Designing a minibinder against a TetR family regulator

A helical protein surface that mixes oily and aromatic side chains with charged ones poses a chemical problem: a binder must cover the nonpolar patches without leaving polar groups cut off from water and unpaired. The surface here belongs to a TetR family transcriptional regulator from Lactobacillaceae, and the binder is a three-helix protein of 92 residues. Every structure and every conclusion about binding below comes from computational prediction, not measurement.

Target sequence: MTRQTFYNHFADIYELVEWTAKQATARALANVADYDNWQQGFLNVMQDVQANRYLVINTYQSAYRDLLEKYIYTVLYQYIIKVVERQATGLQVADKHKQFIAHFYSLAFIALIFEWVKDGLKDDPRDIVEQTGVLIQGDFNKALKKYAQ

Starting binder sequence: LEQLFEIVREQQGMVAQIEDDEKRAEILSYLEQMLDSLEDMAAIFEESERNGNTMSREAFSAFRSAMFRFIYLLSKFDAALEEYEAEEAANN

Each trial alters the best design so far and is compared with it. Residues belong to the binder unless marked as the target's.

1. Q: Is Gln11→Leu expected to increase the binder's affinity for the target? A: Yes, a large increase is expected. In the first helix, Gln11 hydrogen-bonds to the target's Thr2 and Thr5 and packs against its Thr2 and Phe6. Leucine cannot make those bonds, and of these partners it keeps only the aromatic ring. The whole binder also shifts, bringing Gln3 and Leu4 against target Leu16, and Ile7 against target Ile13. The gain may owe more to this new seating on nonpolar side chains than to leucine itself. Leu11 is carried forward.

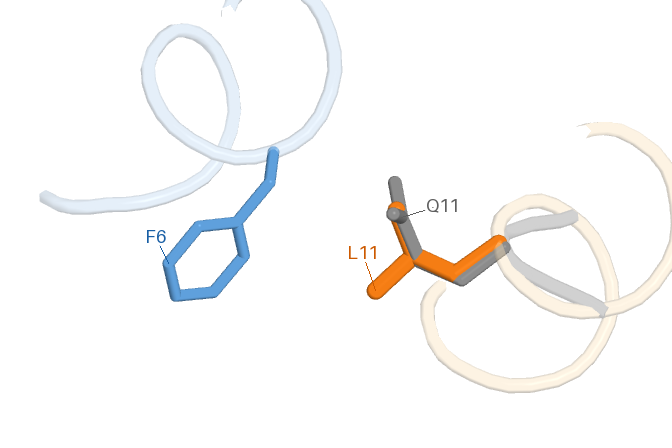
Gln11→Leu beside target Phe6, with the old binder laid onto the new pose; in the close-ups, the old side chain is gray, the new one orange and the target's residues blue. Here and below, any dashes link polar atoms that lie close in one sampled model; only those that persist from model to model count as bonds in the text.

2. Q: Is the variant with Arg64→Phe, Ile71→His and Glu85→Asp predicted to bind more strongly? A: No, it appears to bind more weakly. All three sit in the third helix. Phe64 reaches target Val45 and Val75, but lies against target Asp48 without arginine's salt bridge. His71 hydrogen-bonds to the backbone of target Leu67, though it brings a polar ring into largely nonpolar surroundings. The shorter Asp85 loses glutamate's hydrogen bond to the backbone of target Arg3. Any of these could be costly, and none is kept.

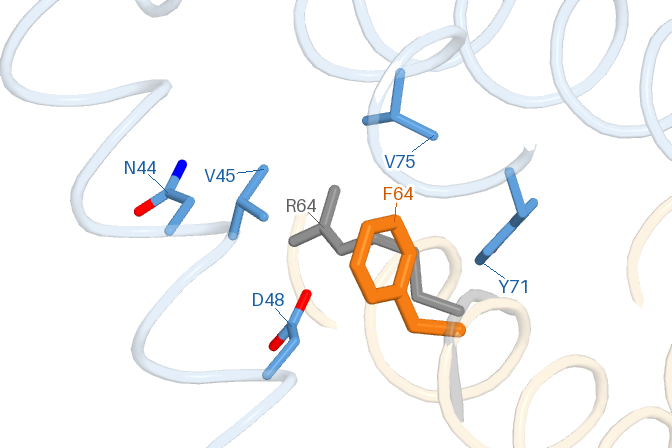
Arg64→Phe among target Asn44, Val45, Asp48, Tyr71 and Val75.

3. Q: Would Asn53→Asp hurt how the binder sticks to the target? A: No, the prediction shows no real effect. This loop residue only grazes target Arg27 and Ala30 in either form. A negative charge near an arginine might seem useful, but no salt bridge forms, so Asn53 stays.

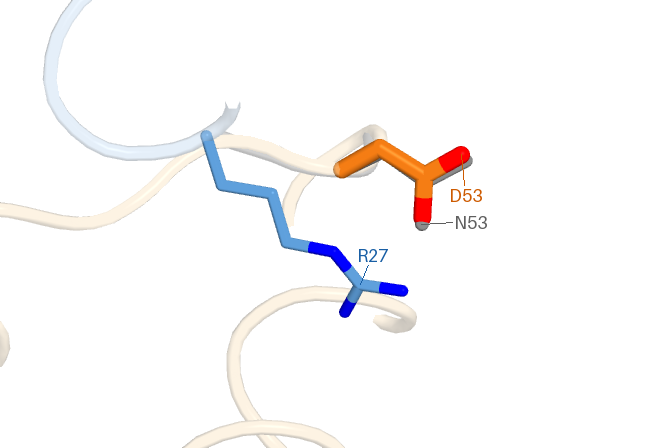
Asn53→Asp near target Arg27.

4. Q: Are Met14→Tyr, Glu19→Gln and Arg64→Leu together expected to increase affinity? A: Yes, an increase is expected. In the first helix, the larger Tyr14 keeps methionine's contact with target Thr5 and adds target Thr2. Loop position 19 has no lasting contact either way. Leu64 gives up the salt bridge to target Asp48, but packs against that residue and target Tyr71, to which its backbone also hydrogen-bonds. Meanwhile Arg57 takes over the salt bridge, which plausibly makes the loss of Arg64 affordable. The credit cannot be divided, and all three substitutions are carried forward.

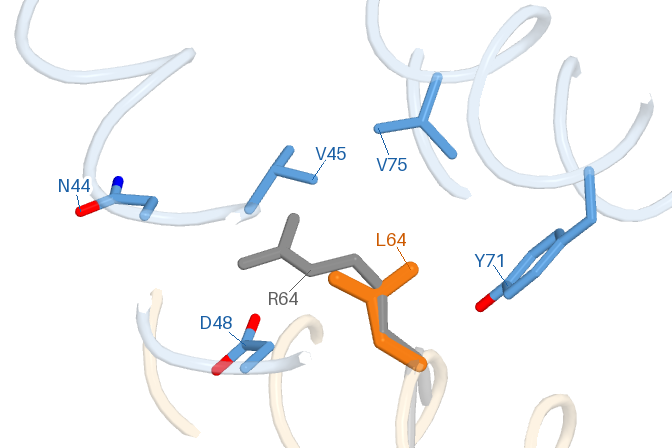
Arg64→Leu with target Asn44, Val45, Asp48, Tyr71 and Val75.

5. Q: Is the Ser37→Ala variant predicted to bind more strongly? A: No, it appears comparable. Alanine generally suits a helix better than serine does, but neither residue makes steady contact with the target from this spot in the second helix. The substitution is not kept.

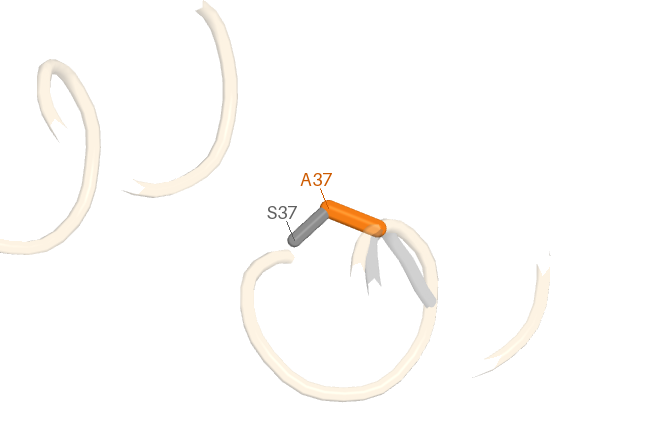
Ser37→Ala, with no target residue close enough to be drawn.

6. Q: Would Ser75→Ala hurt the predicted binding? A: No, it likely has no real effect. Serine in the third helix rests against target Tyr64, and alanine does the same, suggesting that the hydroxyl adds little. A salt bridge between Glu82 and target Arg3 disappears without evident cost. Ser75 stays.

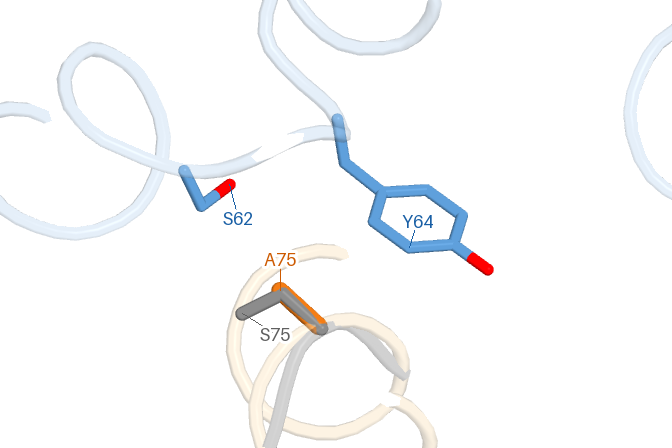
Ser75→Ala beside target Ser62 and Tyr64.

7. Q: Is Phe60→Ala expected to increase affinity? A: No; no change is expected. From the third helix, Phe60 lies across target Ala24, Thr25, Ala28 and Val75, whereas alanine only brushes target Ala28. The backbone hydrogen bond from Leu64 to target Tyr71 also goes. The contacts do not explain why so much can be lost so cheaply, but they warn that a well-packed ring need not be essential. Phe60 is retained.

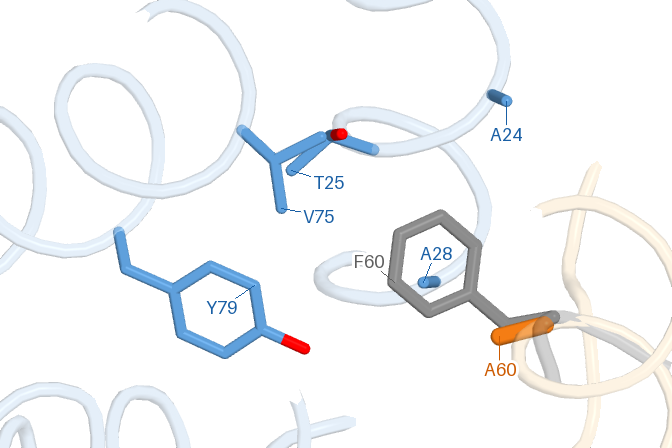
Phe60→Ala facing target Ala24, Thr25, Ala28, Val75 and Tyr79.

8. Q: Is the variant with Leu11→Gln and Leu64→Asn predicted to bind more strongly? A: Yes, it appears to. Asn64 packs against target Asp48 and Tyr71 as leucine does, and hydrogen-bonds to both. A compact amide seems well matched to a carboxylate and a phenolic hydroxyl, and Phe68 also regains a contact with target Asp48. The restored Gln11 touches target Phe6 without recovering its original hydrogen bonds, so leucine is apparently not required there in this setting. Asn64 is the likelier source of the gain, though it is not tested alone. Both substitutions are carried forward.

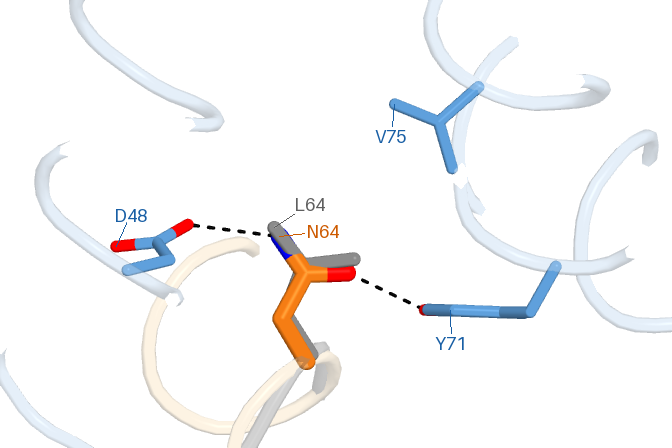
Leu64→Asn with target Asp48, Tyr71 and Val75.

9. Q: Would Asn64→Phe with Phe77→Tyr hurt how the binder sticks? A: Yes, the pair is predicted to hurt. Phe64 adds packing on target Val45 and Val75 but forfeits the hydrogen bonds to target Asp48 and Tyr71. Farther along the third helix, Tyr77 meets target Phe6 just as phenylalanine does. Suspicion falls on Phe64, which also features in trial 2: a bulky nonpolar ring may be a poor neighbor for the aspartate. Both trials include other substitutions, so this remains an inference. Neither is kept.

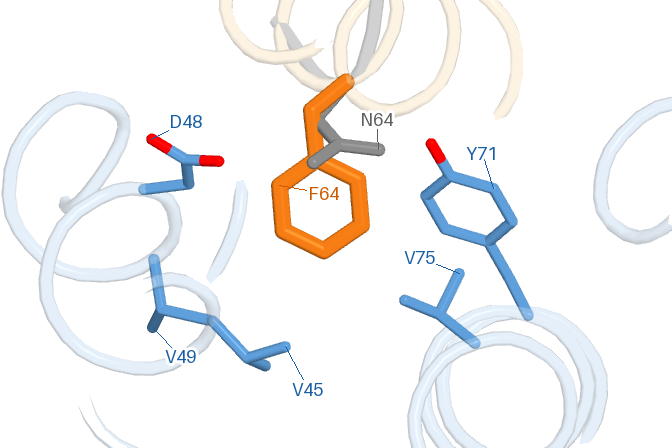
Asn64→Phe among target Val45, Asp48, Val49, Tyr71 and Val75.

10. Q: Are Glu10→Leu and Glu82→Asn expected to increase affinity? A: No; no change is expected. In the first helix, Leu10 drops glutamate's hydrogen bond to target His9 and hardly reaches the target. In the third, Asn82 replaces a salt bridge to target Arg3 with a hydrogen bond. These polar pairings may be worth little because water competes for them. Both glutamates stay.

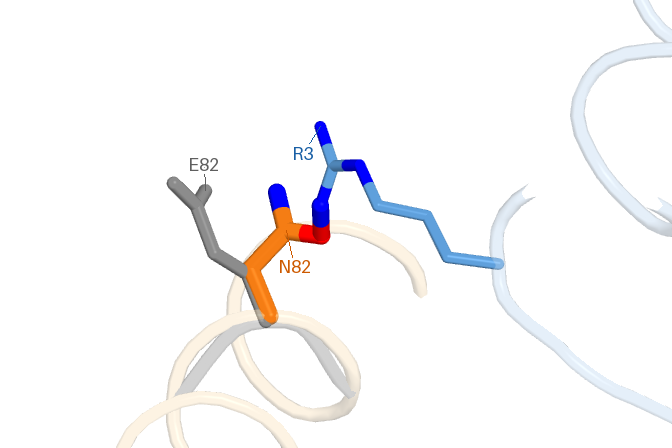
Glu82→Asn beside target Arg3.

11. Q: Is Ser75→Ala, now in a design carrying Gln11 and Asn64, predicted to bind more strongly? A: No, it appears comparable. Both side chains again pack against target Tyr64, and this time nothing shifts in the other contacts. The hydroxyl looks dispensable in both backgrounds, but removing it brings no gain, so Ser75 stays.

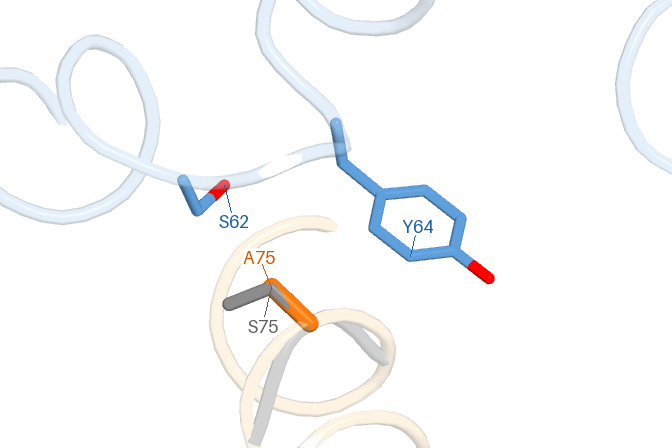
Ser75→Ala next to target Ser62 and Tyr64.

12. Q: Would Ile7→Val hurt the predicted binding? A: No, it likely has no real effect. Ile7, in the first helix, touches target His9 and Ile13. Valine is one carbon smaller and loses the histidine, but keeps the contact with target Ile13, which may be all this position needs. Ile7 is retained.

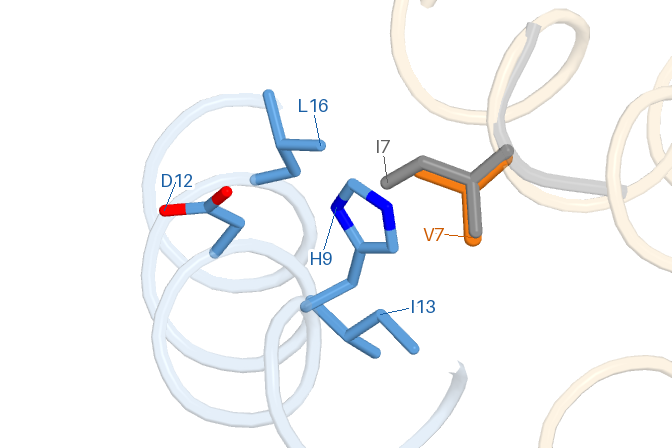
Ile7→Val near target His9, Asp12, Ile13 and Leu16.

13. Q: Are Glu46→Arg and Ser75→Gly expected to increase affinity? A: No; no change is expected. The charge reversal falls on a second-helix position with no steady target contact. Glycine, lacking a side chain, nearly loses touch with target Tyr64. Since serine, alanine and glycine all fare alike, the packing at position 75 probably contributes little. Neither substitution is kept.

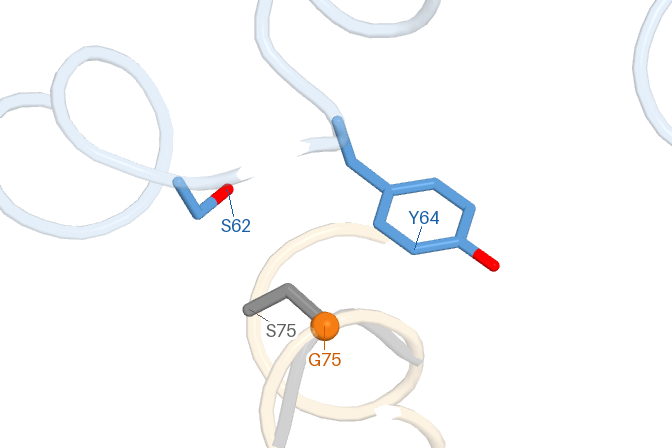
Ser75→Gly beside target Ser62 and Tyr64.

14. Q: Is the variant with Phe77→Met and Leu81→Met predicted to bind more strongly? A: No, it appears comparable. Late in the third helix, Met77 takes over the contact with target Phe6, and Met81 preserves those with target Thr2 and Arg3. Flexible nonpolar chains seem able to cover this patch as well as a ring and a branched chain do. The best design so far is unchanged.

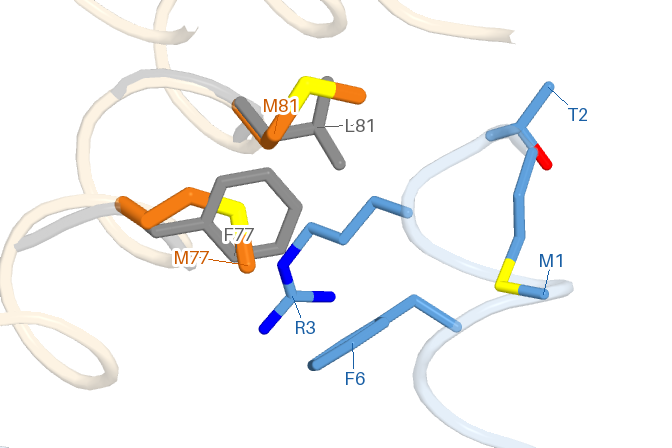
Leu81→Met and Phe77→Met with target Met1, Thr2, Arg3 and Phe6.

15. Q: Would Met55→Phe with Asp78→Asn hurt how the binder sticks? A: No, the prediction shows no real effect. In the loop before the third helix, Phe55 keeps methionine's packing on target Ala24, Arg27 and Ala28. The backbone hydrogen bond to target Arg27 survives, though one to target Asn31 does not. In the third helix, neutral Asn78 loses aspartate's salt bridge to target Arg3 and hydrogen bond to target Tyr64, while still touching the tyrosine. Those polar links seem expendable, unless Phe55 offsets their loss. Neither substitution is kept.

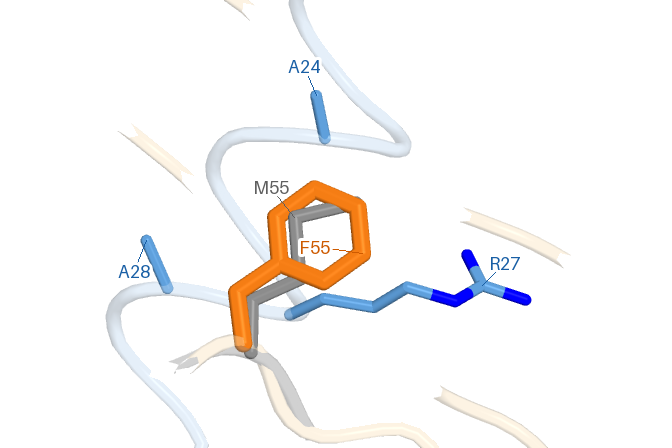
Met55→Phe against target Ala24, Arg27 and Ala28.

16. Q: Are Phe63→Ala and Ser65→Lys expected to increase affinity? A: No; no change is expected. Both lie in the third helix. Ala63 gives up the ring's packing on target Thr20 and Ala24, and Lys65 trades serine's hydrogen bond to target Asn52 for simple contact. Met41 now meets target Thr20, and Phe68 reaches target Leu55, so neighbors may be making up the difference. Phe63 and Ser65 stay.

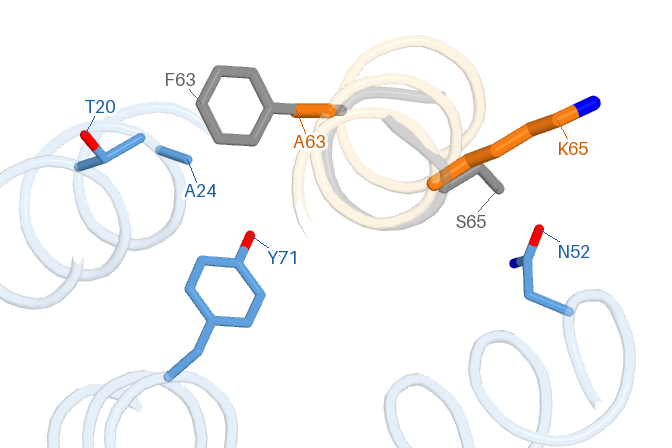
Phe63→Ala and Ser65→Lys with target Thr20, Ala24, Asn52 and Tyr71.

17. Q: Is the variant with Arg57→Thr, Phe60→Trp and Glu88→Ile predicted to bind more strongly? A: No, it appears to bind more weakly. Early in the third helix, Arg57 hydrogen-bonds to target Asn44 and forms a salt bridge with target Asp48; the short, neutral threonine reaches neither. Trp60 keeps phenylalanine's contacts and adds a hydrogen bond to target Tyr79, while position 88 remains clear of the target. Losing the arginine is the most plausible cause, although tryptophan's bulk cannot be ruled out. None of these is kept.

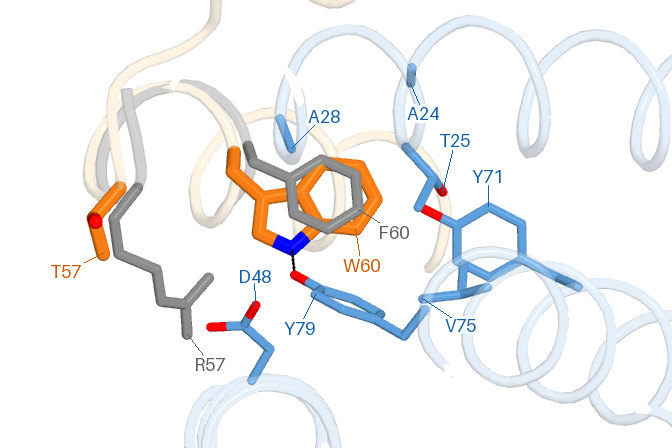
Phe60→Trp and Arg57→Thr with target Ala24, Thr25, Ala28, Asp48, Tyr71, Val75 and Tyr79.

The best design overall comes from trial 8. It has a confidently modelled interface and is predicted to bind far more strongly than the starting design. With Gln11 restored, it differs from the start by Met14→Tyr, Glu19→Gln and Arg64→Asn.

Final binder sequence: LEQLFEIVREQQGYVAQIQDDEKRAEILSYLEQMLDSLEDMAAIFEESERNGNTMSREAFSAFNSAMFRFIYLLSKFDAALEEYEAEEAANN

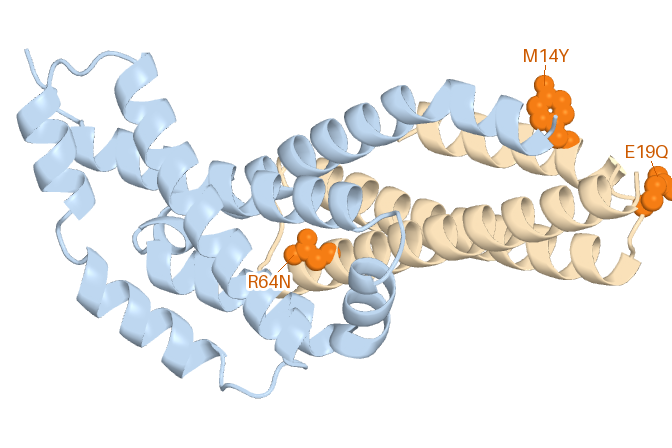
The whole final complex, with the target pale blue, the binder pale orange and the side chains that differ from the start as orange spheres.

What does this target want from a binder? The predictions favor polar partners around target Asp48: a compact amide at binder position 64, bonding to that aspartate and target Tyr71, and a long, positive side chain at 57, pairing with the aspartate and bonding to target Asn44. They argue against phenylalanine at 64 and against shortening Arg57, though each verdict rests on combined substitutions.

Around that center, the favored design relies on nonpolar coverage. Leu4 and Ile7 meet target Ile13, Met55 lies across target Ala24 and Ala28, and Phe77 meets target Phe6. Met67, Phe68 and Tyr72 also pack against the target, Phe68 most broadly, but are never varied. The predictions accept other nonpolar side chains at 7, 55, 77 and 81, and even alanine at 60 or 63, in separate trials. They show little dependence on the salt bridges from Asp78 or Glu82 to target Arg3, and no reward for changing residues out of the target's reach. Above all, they favor matching a side chain's polarity to its neighbors over adding bulk to touch more of them.